Biochemist: The target is a single-strand-binding protein from Cyanophyceae: MNLCILQAEIMQEPQLRYTPDNQLAVTDMLVQFPGLRPDDPQGRLKVVAWGGLAEQSVKQFKTGDQVLIEGRLGMVKVDLPGGSRTTRAELTAARIFPVQVGESVGGEAVPPAAPVATSAPSPTPVTDEPGADSTPF

The starting nanobody, numbered sequentially along its chain, is: QVQLAESGGGLVQPGGSLRLSCSASGGNFSEYVLGWYRQAPGKQRELVASIIEYLEPVTNYADSVKGRFTISRDNVEKRVYLEMNNLKPEDTAVYYCNAYGGGRFYWGQGTQVTVSS

Predicted starting complex, target first:
Amino acid sequence: MNLCILQAEIMQEPQLRYTPDNQLAVTDMLVQFPGLRPDDPQGRLKVVAWGGLAEQSVKQFKTGDQVLIEGRLGMVKVDLPGGSRTTRAELTAARIFPVQVGESVGGEAVPPAAPVATSAPSPTPVTDEPGADSTPF
Amino acid sequence: QVQLAESGGGLVQPGGSLRLSCSASGGNFSEYVLGWYRQAPGKQRELVASIIEYLEPVTNYADSVKGRFTISRDNVEKRVYLEMNNLKPEDTAVYYCNAYGGGRFYWGQGTQVTVSS
Repeated sequence: MNLCILQAEIMQEPQLRYTPDNQLAVTDMLVQFPGLRPDDPQGRLKVVAWGGLAEQSVKQFKTGDQVLIEGRLGMVKVDLPGGSRTTRAELTAARIFPVQVGESVGGEAVPPAAPVATSAPSPTPVTDEPGADSTPF
Repeated sequence: QVQLAESGGGLVQPGGSLRLSCSASGGNFSEYVLGWYRQAPGKQRELVASIIEYLEPVTNYADSVKGRFTISRDNVEKRVYLEMNNLKPEDTAVYYCNAYGGGRFYWGQGTQVTVSS
């Protein structure tokens, strides 16, 4: 059995691409997760989604989102600039779930109702209502 | 804390080229996702391009700019660049340099790019 479950932070927003014959959607995203020990560097992992999951992922997930990923771990060969090759782990996602973050953590920061800086605002704030994604600035 | 400053915006004719530059100071530059976003009048801010170090630089591009724009970074000078070729009127926007790391977004002040005949 090859089953991997990972909670991670999306570092690069997923971008949709298609196979050369334009028949199958695929997306890659780079995620980051804590090291085994508090002082370890955070790990980075490439996550690949195919088909409908790829299309859904690009609509749903952005940089900074916390996700729970269920998939299969594989080893792939990667060509580096300069002609060398290396082998890296890659996670092929079967499911990706958003993880709801309920409270603030950003130090003394309040929830950042920061209007301009939030690239993933809650819904439409144009009318001072929460839930607006418009920026009338 | 990271501080970002953009330069290189301006007015250009359709089909023209511009090179945006962003300098970064503070923070751990090499650990951050760097990118460019843009916001046209009346539209939401959208991702244009991003770059992160993973074995090698990994780049993402919005579909509307693929093949025309190129993002790159210089870890020694702590700069990120956006080479914009074959510019179109719909590329007119304020372009923001962006960094993401430590759970936080950092933004520059923005630089205006106008593509007009």

Structural biologist: All structures and outcomes here are computed predictions, with no binding measurements behind them.

Biochemist: What does Y100A, in the nanobody's CDR3, do?

Structural biologist: It ranks worse than the starting design, which remains the parent. Y100 hydrogen-bonds to the target's E9 and lies against E9, M11, T63 and G64. Alanine has neither the broad ring nor the hydroxyl, and the model cannot place this mutant reliably on the target.

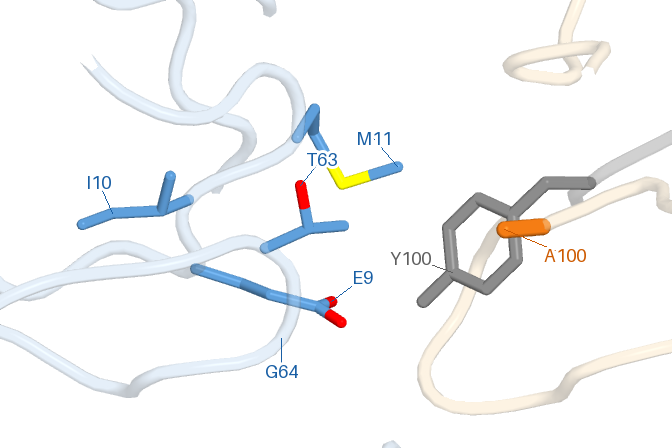
Y100A is shown with the old side chain in gray, the new one in orange, and target residues E9, M11, T63 and G64 in blue. Only one of the repeated predictions is pictured each time, with dashes for its possible hydrogen bonds; the text goes by what most predictions agree on, which may be fewer bonds.

Biochemist: And Y100T, at the same position?

Structural biologist: Predicted affinity decreases, and no dependable binding mode emerges. Threonine does have a hydroxyl, but it sits close to the backbone, probably too far back to stand in for tyrosine at the target's E9.

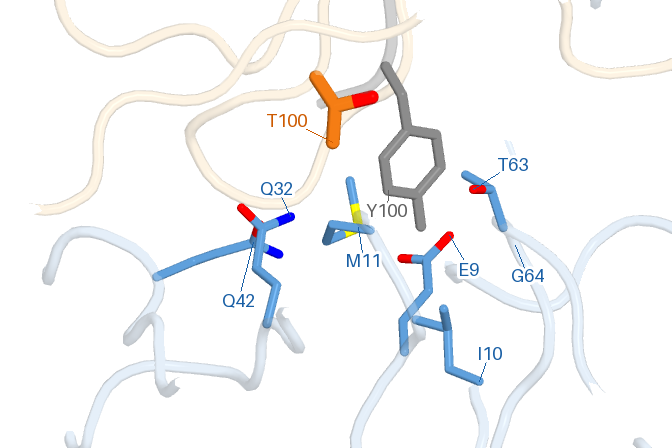
Y100T is shown beside target residues including E9, M11, T63 and G64.

Biochemist: How about an amide, with Y100N?

Structural biologist: That mutant is less likely to bind, by the model, and its placement is uncertain. Asparagine can donate hydrogen bonds, but it presumably cannot cover the surface that the ring does.

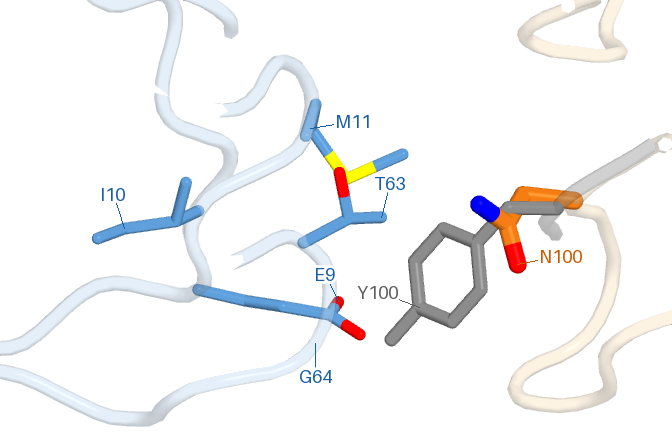
Y100N appears with the target's E9, M11, T63 and G64.

Biochemist: Further along CDR3, what happens with F105R?

Structural biologist: It ranks about the same, so the parent keeps F105. Phenylalanine rests against the target's T63, whereas arginine hydrogen-bonds to that residue's backbone. Elsewhere, the binder's N60 gains contact with target Q12, and its Y54 loses contact with target K46. These exchanges may roughly cancel.

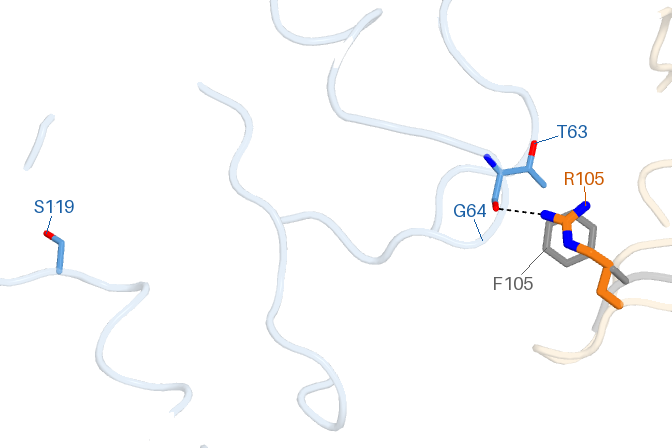
F105R is drawn with target residues T63 and G64.

Biochemist: What about Y54W, in CDR2?

Structural biologist: Predicted affinity is essentially unchanged, and tyrosine stays. Either ring nestles against the target's L30, R44, L45, K46 and R88, although in the mutant the binder's I52 no longer touches target M11. Leucines and the long stems of basic side chains make good partners for an aromatic ring, and this patch seems to have room for either size.

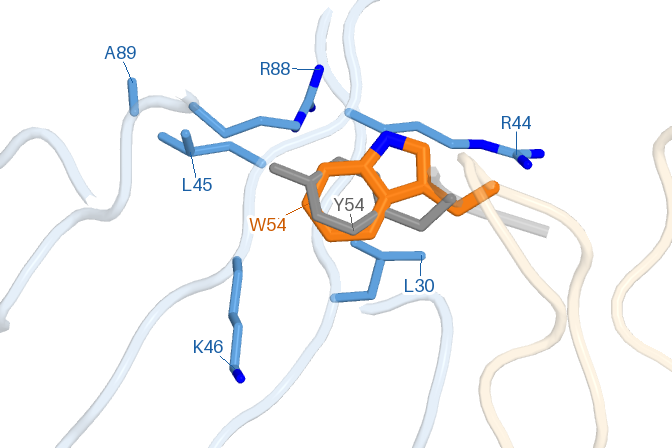
Y54W is shown among target residues L30, R44, L45, K46 and R88.

Biochemist: How does S50R, also in CDR2, fare?

Structural biologist: It ranks worse. The parent's small serine hydrogen-bonds to the target's Q12. With arginine there is no trustworthy complex to inspect, but I suspect the long, charged side chain is hard to accommodate there.

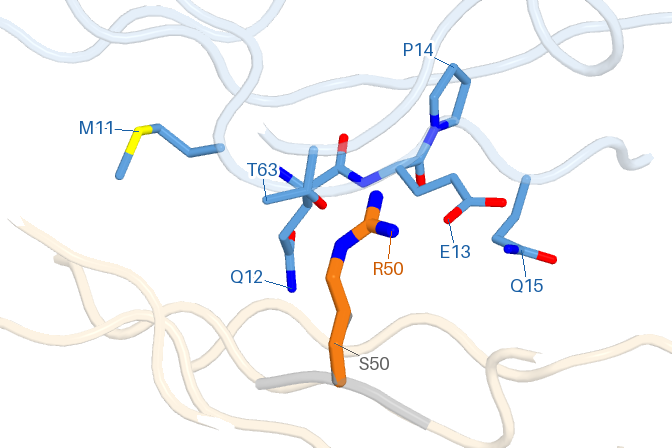
S50R appears beside the target's M11, Q12, E13 and Q15.

Biochemist: Back in CDR3, what does Y100Q give?

Structural biologist: A decrease in predicted affinity, with no reliable docking arrangement. Glutamine reaches further than asparagine, yet it too fails to replace tyrosine against the target's E9, M11, T63 and G64. A polar group alone is apparently not enough.

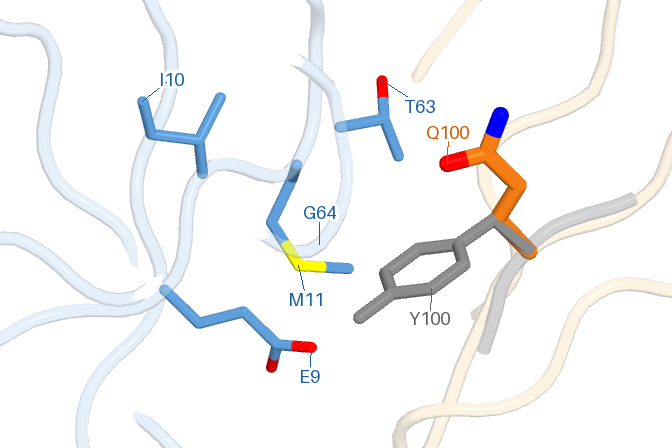
Y100Q is drawn with target residues E9, M11, T63 and G64.

Biochemist: And V33L, in CDR1?

Structural biologist: This mutant ranks far better and becomes the parent. Valine touches only the target's M11, while leucine also reaches Q12 and T63, and the nanobody shifts on the target. The extra carbon probably lets it fill space that valine leaves open, burying more surface around the hydrophobic methionine.

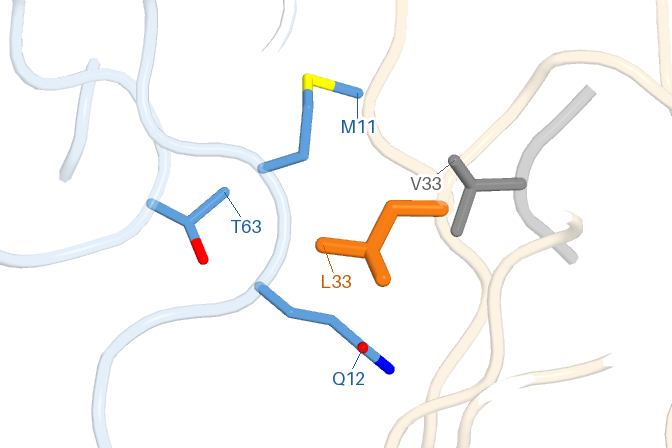
V33L is shown against the target's M11, Q12 and T63.

Biochemist: With L33 in place, what does L55G do in CDR2?

Structural biologist: Predicted affinity increases, so this mutation is carried forward too. Leucine lies against the target's R88, which glycine only grazes. However, the binder resettles, its Y54 backbone hydrogen-bonds to R88, and its E56 forms a salt bridge with the same arginine. Less bulk or a more flexible backbone may let these neighbours come into position.

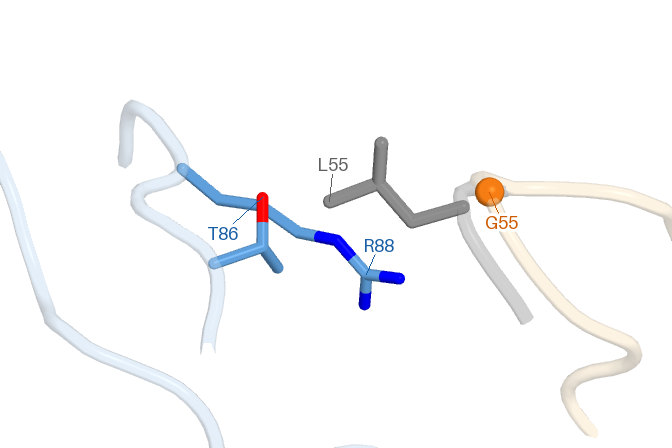
L55G appears with target residues T86 and R88.

Biochemist: What about E53L, in the same loop?

Structural biologist: By the model, it is about as likely to bind as the parent, which retains E53. Both residues hydrogen-bond to the target's R44 through their own backbone, which may be why losing the negative charge matters so little.

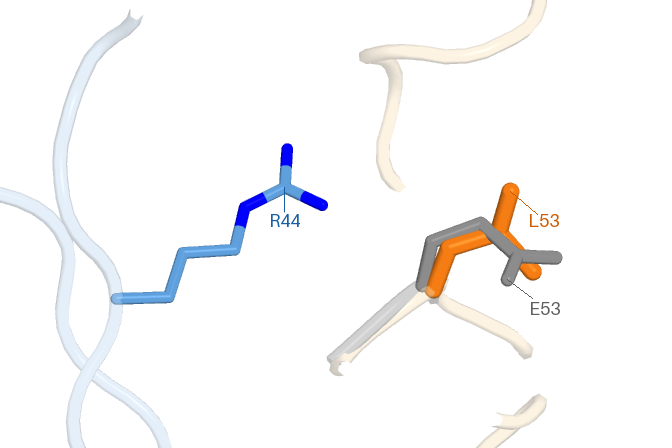
E53L is drawn beside the target's R44.

Biochemist: How does a different aromatic in CDR3, Y100W, compare?

Structural biologist: It ranks far worse. Tryptophan still hydrogen-bonds to the target's E9 and touches E9, M11, T63 and G64, so the contacts do not explain the drop. Taken with the other substitutions here, it suggests a preference for tyrosine's particular shape and hydroxyl position.

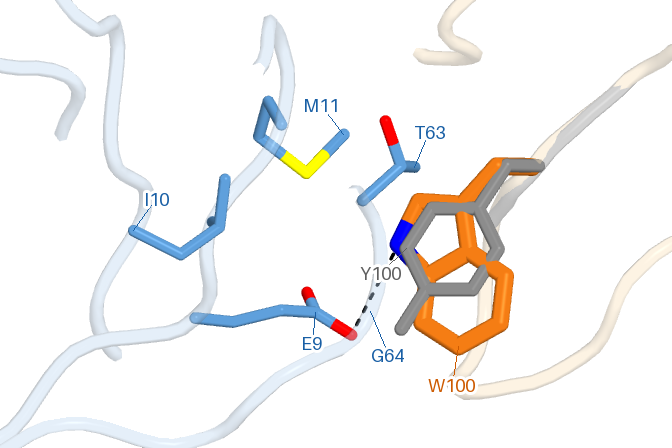
Y100W is shown with target residues E9, M11, T63 and G64.

Biochemist: And tryptophan in CDR1, with L33W?

Structural biologist: Predicted affinity decreases sharply. Leucine fits against the target's M11, Q12 and T63, whereas the tryptophan mutant has no convincing placement. My reading is that this space is limited: valine underfills it and the double ring is too large.

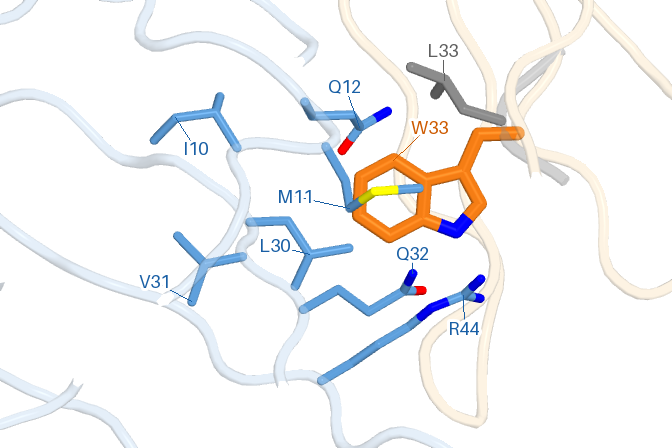
L33W appears near target residues including M11, Q12, L30 and R44.

Biochemist: What is the effect of V58Y, in CDR2?

Structural biologist: The model makes it less likely to bind, so valine stays. The backbone hydrogen bond to the target's Q12 survives, and the ring adds packing against Q12 and L30, but the binder moves. Making room for tyrosine may compromise the fit as a whole, so added contacts need not mean a better design.

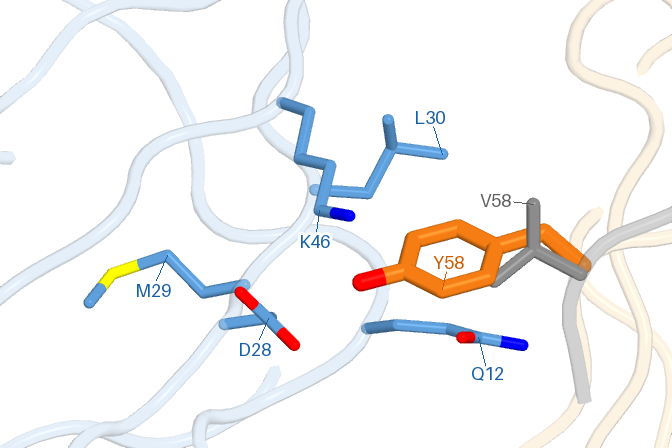
V58Y is drawn with target residues including Q12 and L30.

Biochemist: What does S50N do in that loop?

Structural biologist: It ranks better and becomes the new parent. Like serine, asparagine hydrogen-bonds to the target's Q12, and elsewhere the binder's E56 gains contact with target P81. An amide offers both a donor and an acceptor at slightly longer reach, which may suit pairing with glutamine.

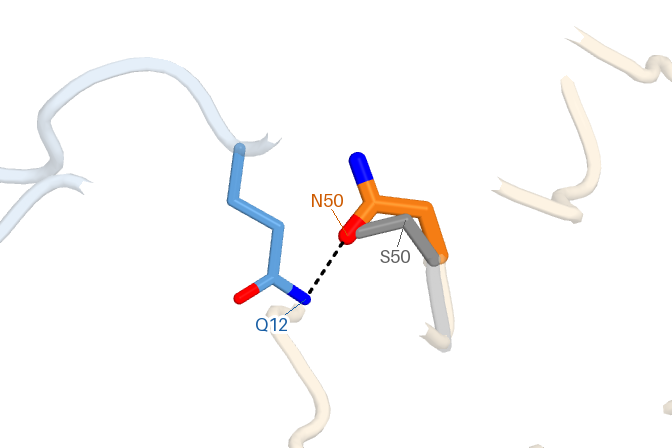
S50N is shown next to the target's Q12.

Biochemist: And N50F, from that parent?

Structural biologist: That mutant is far less likely to bind, by the model, and no clear binding mode remains. Phenylalanine's side chain cannot make asparagine's hydrogen bond to the target's Q12. Since arginine also does poorly here, the position seems to need something both compact and polar.

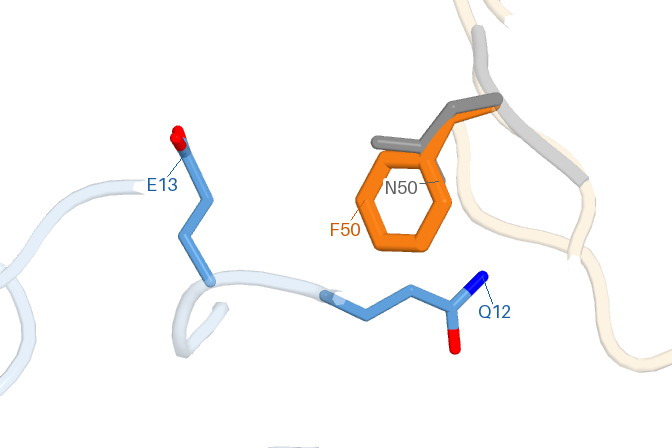
N50F appears with target residues Q12 and E13.

Biochemist: What about P57I, also in CDR2?

Structural biologist: Predicted affinity decreases, and proline is kept. Neither residue makes a consistent contact with the target, yet the binder shifts: its L33 picks up contact with target Q12, while its E56 loses target P81. Proline restricts the backbone, so it may help indirectly by holding the loop in shape.

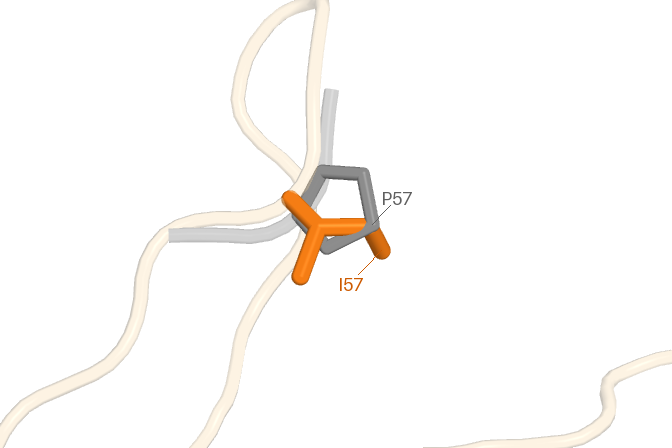
P57I is shown with no target residue close enough to be drawn.

Biochemist: Which design ranks best overall?

Structural biologist: V33L/S50N/L55G, which ranks far better than the start and has a confidently predicted interface. Its sequence is: QVQLAESGGGLVQPGGSLRLSCSASGGNFSEYLLGWYRQAPGKQRELVANIIEYGEPVTNYADSVKGRFTISRDNVEKRVYLEMNNLKPEDTAVYYCNAYGGGRFYWGQGTQVTVSS

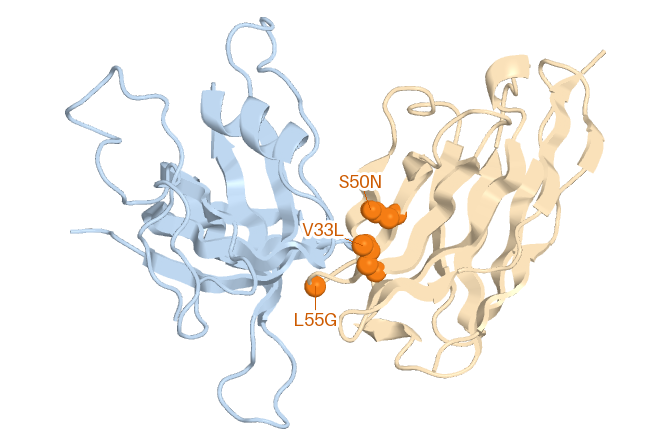
The whole complex is shown with the target in pale blue, the binder in pale orange and the V33L/S50N/L55G sites as orange spheres.

Biochemist: So what does this target want from a binder?

Structural biologist: The predictions favor a close fit along the target's stretch from E9 to Q15, together with T63 and G64. That means tyrosine at binder position 100 for target E9, a medium aliphatic side chain such as leucine at 33 for target M11 and T63, and a compact polar one such as asparagine at 50 for target Q12. The binder's V58, N60 and Y61 add hydrogen bonds along that stretch, each involving backbone on one side.

They also favor engaging the target's basic patch of R44, K46 and R88. On the binder, I52 spans target M11 and R44, an aromatic at 54 lies across the patch, and E31 and E56 form salt bridges to target R44 and R88 respectively, though no mutant tests those two acids. Glycine at 55 and proline at 57 seem to support the loop's fit, while 53 tolerates leucine and 105 tolerates arginine.

What the predictions disfavor in the binder is replacing Y100, even with tryptophan, putting large side chains at 33, 50 or 58, and exchanging P57 for isoleucine.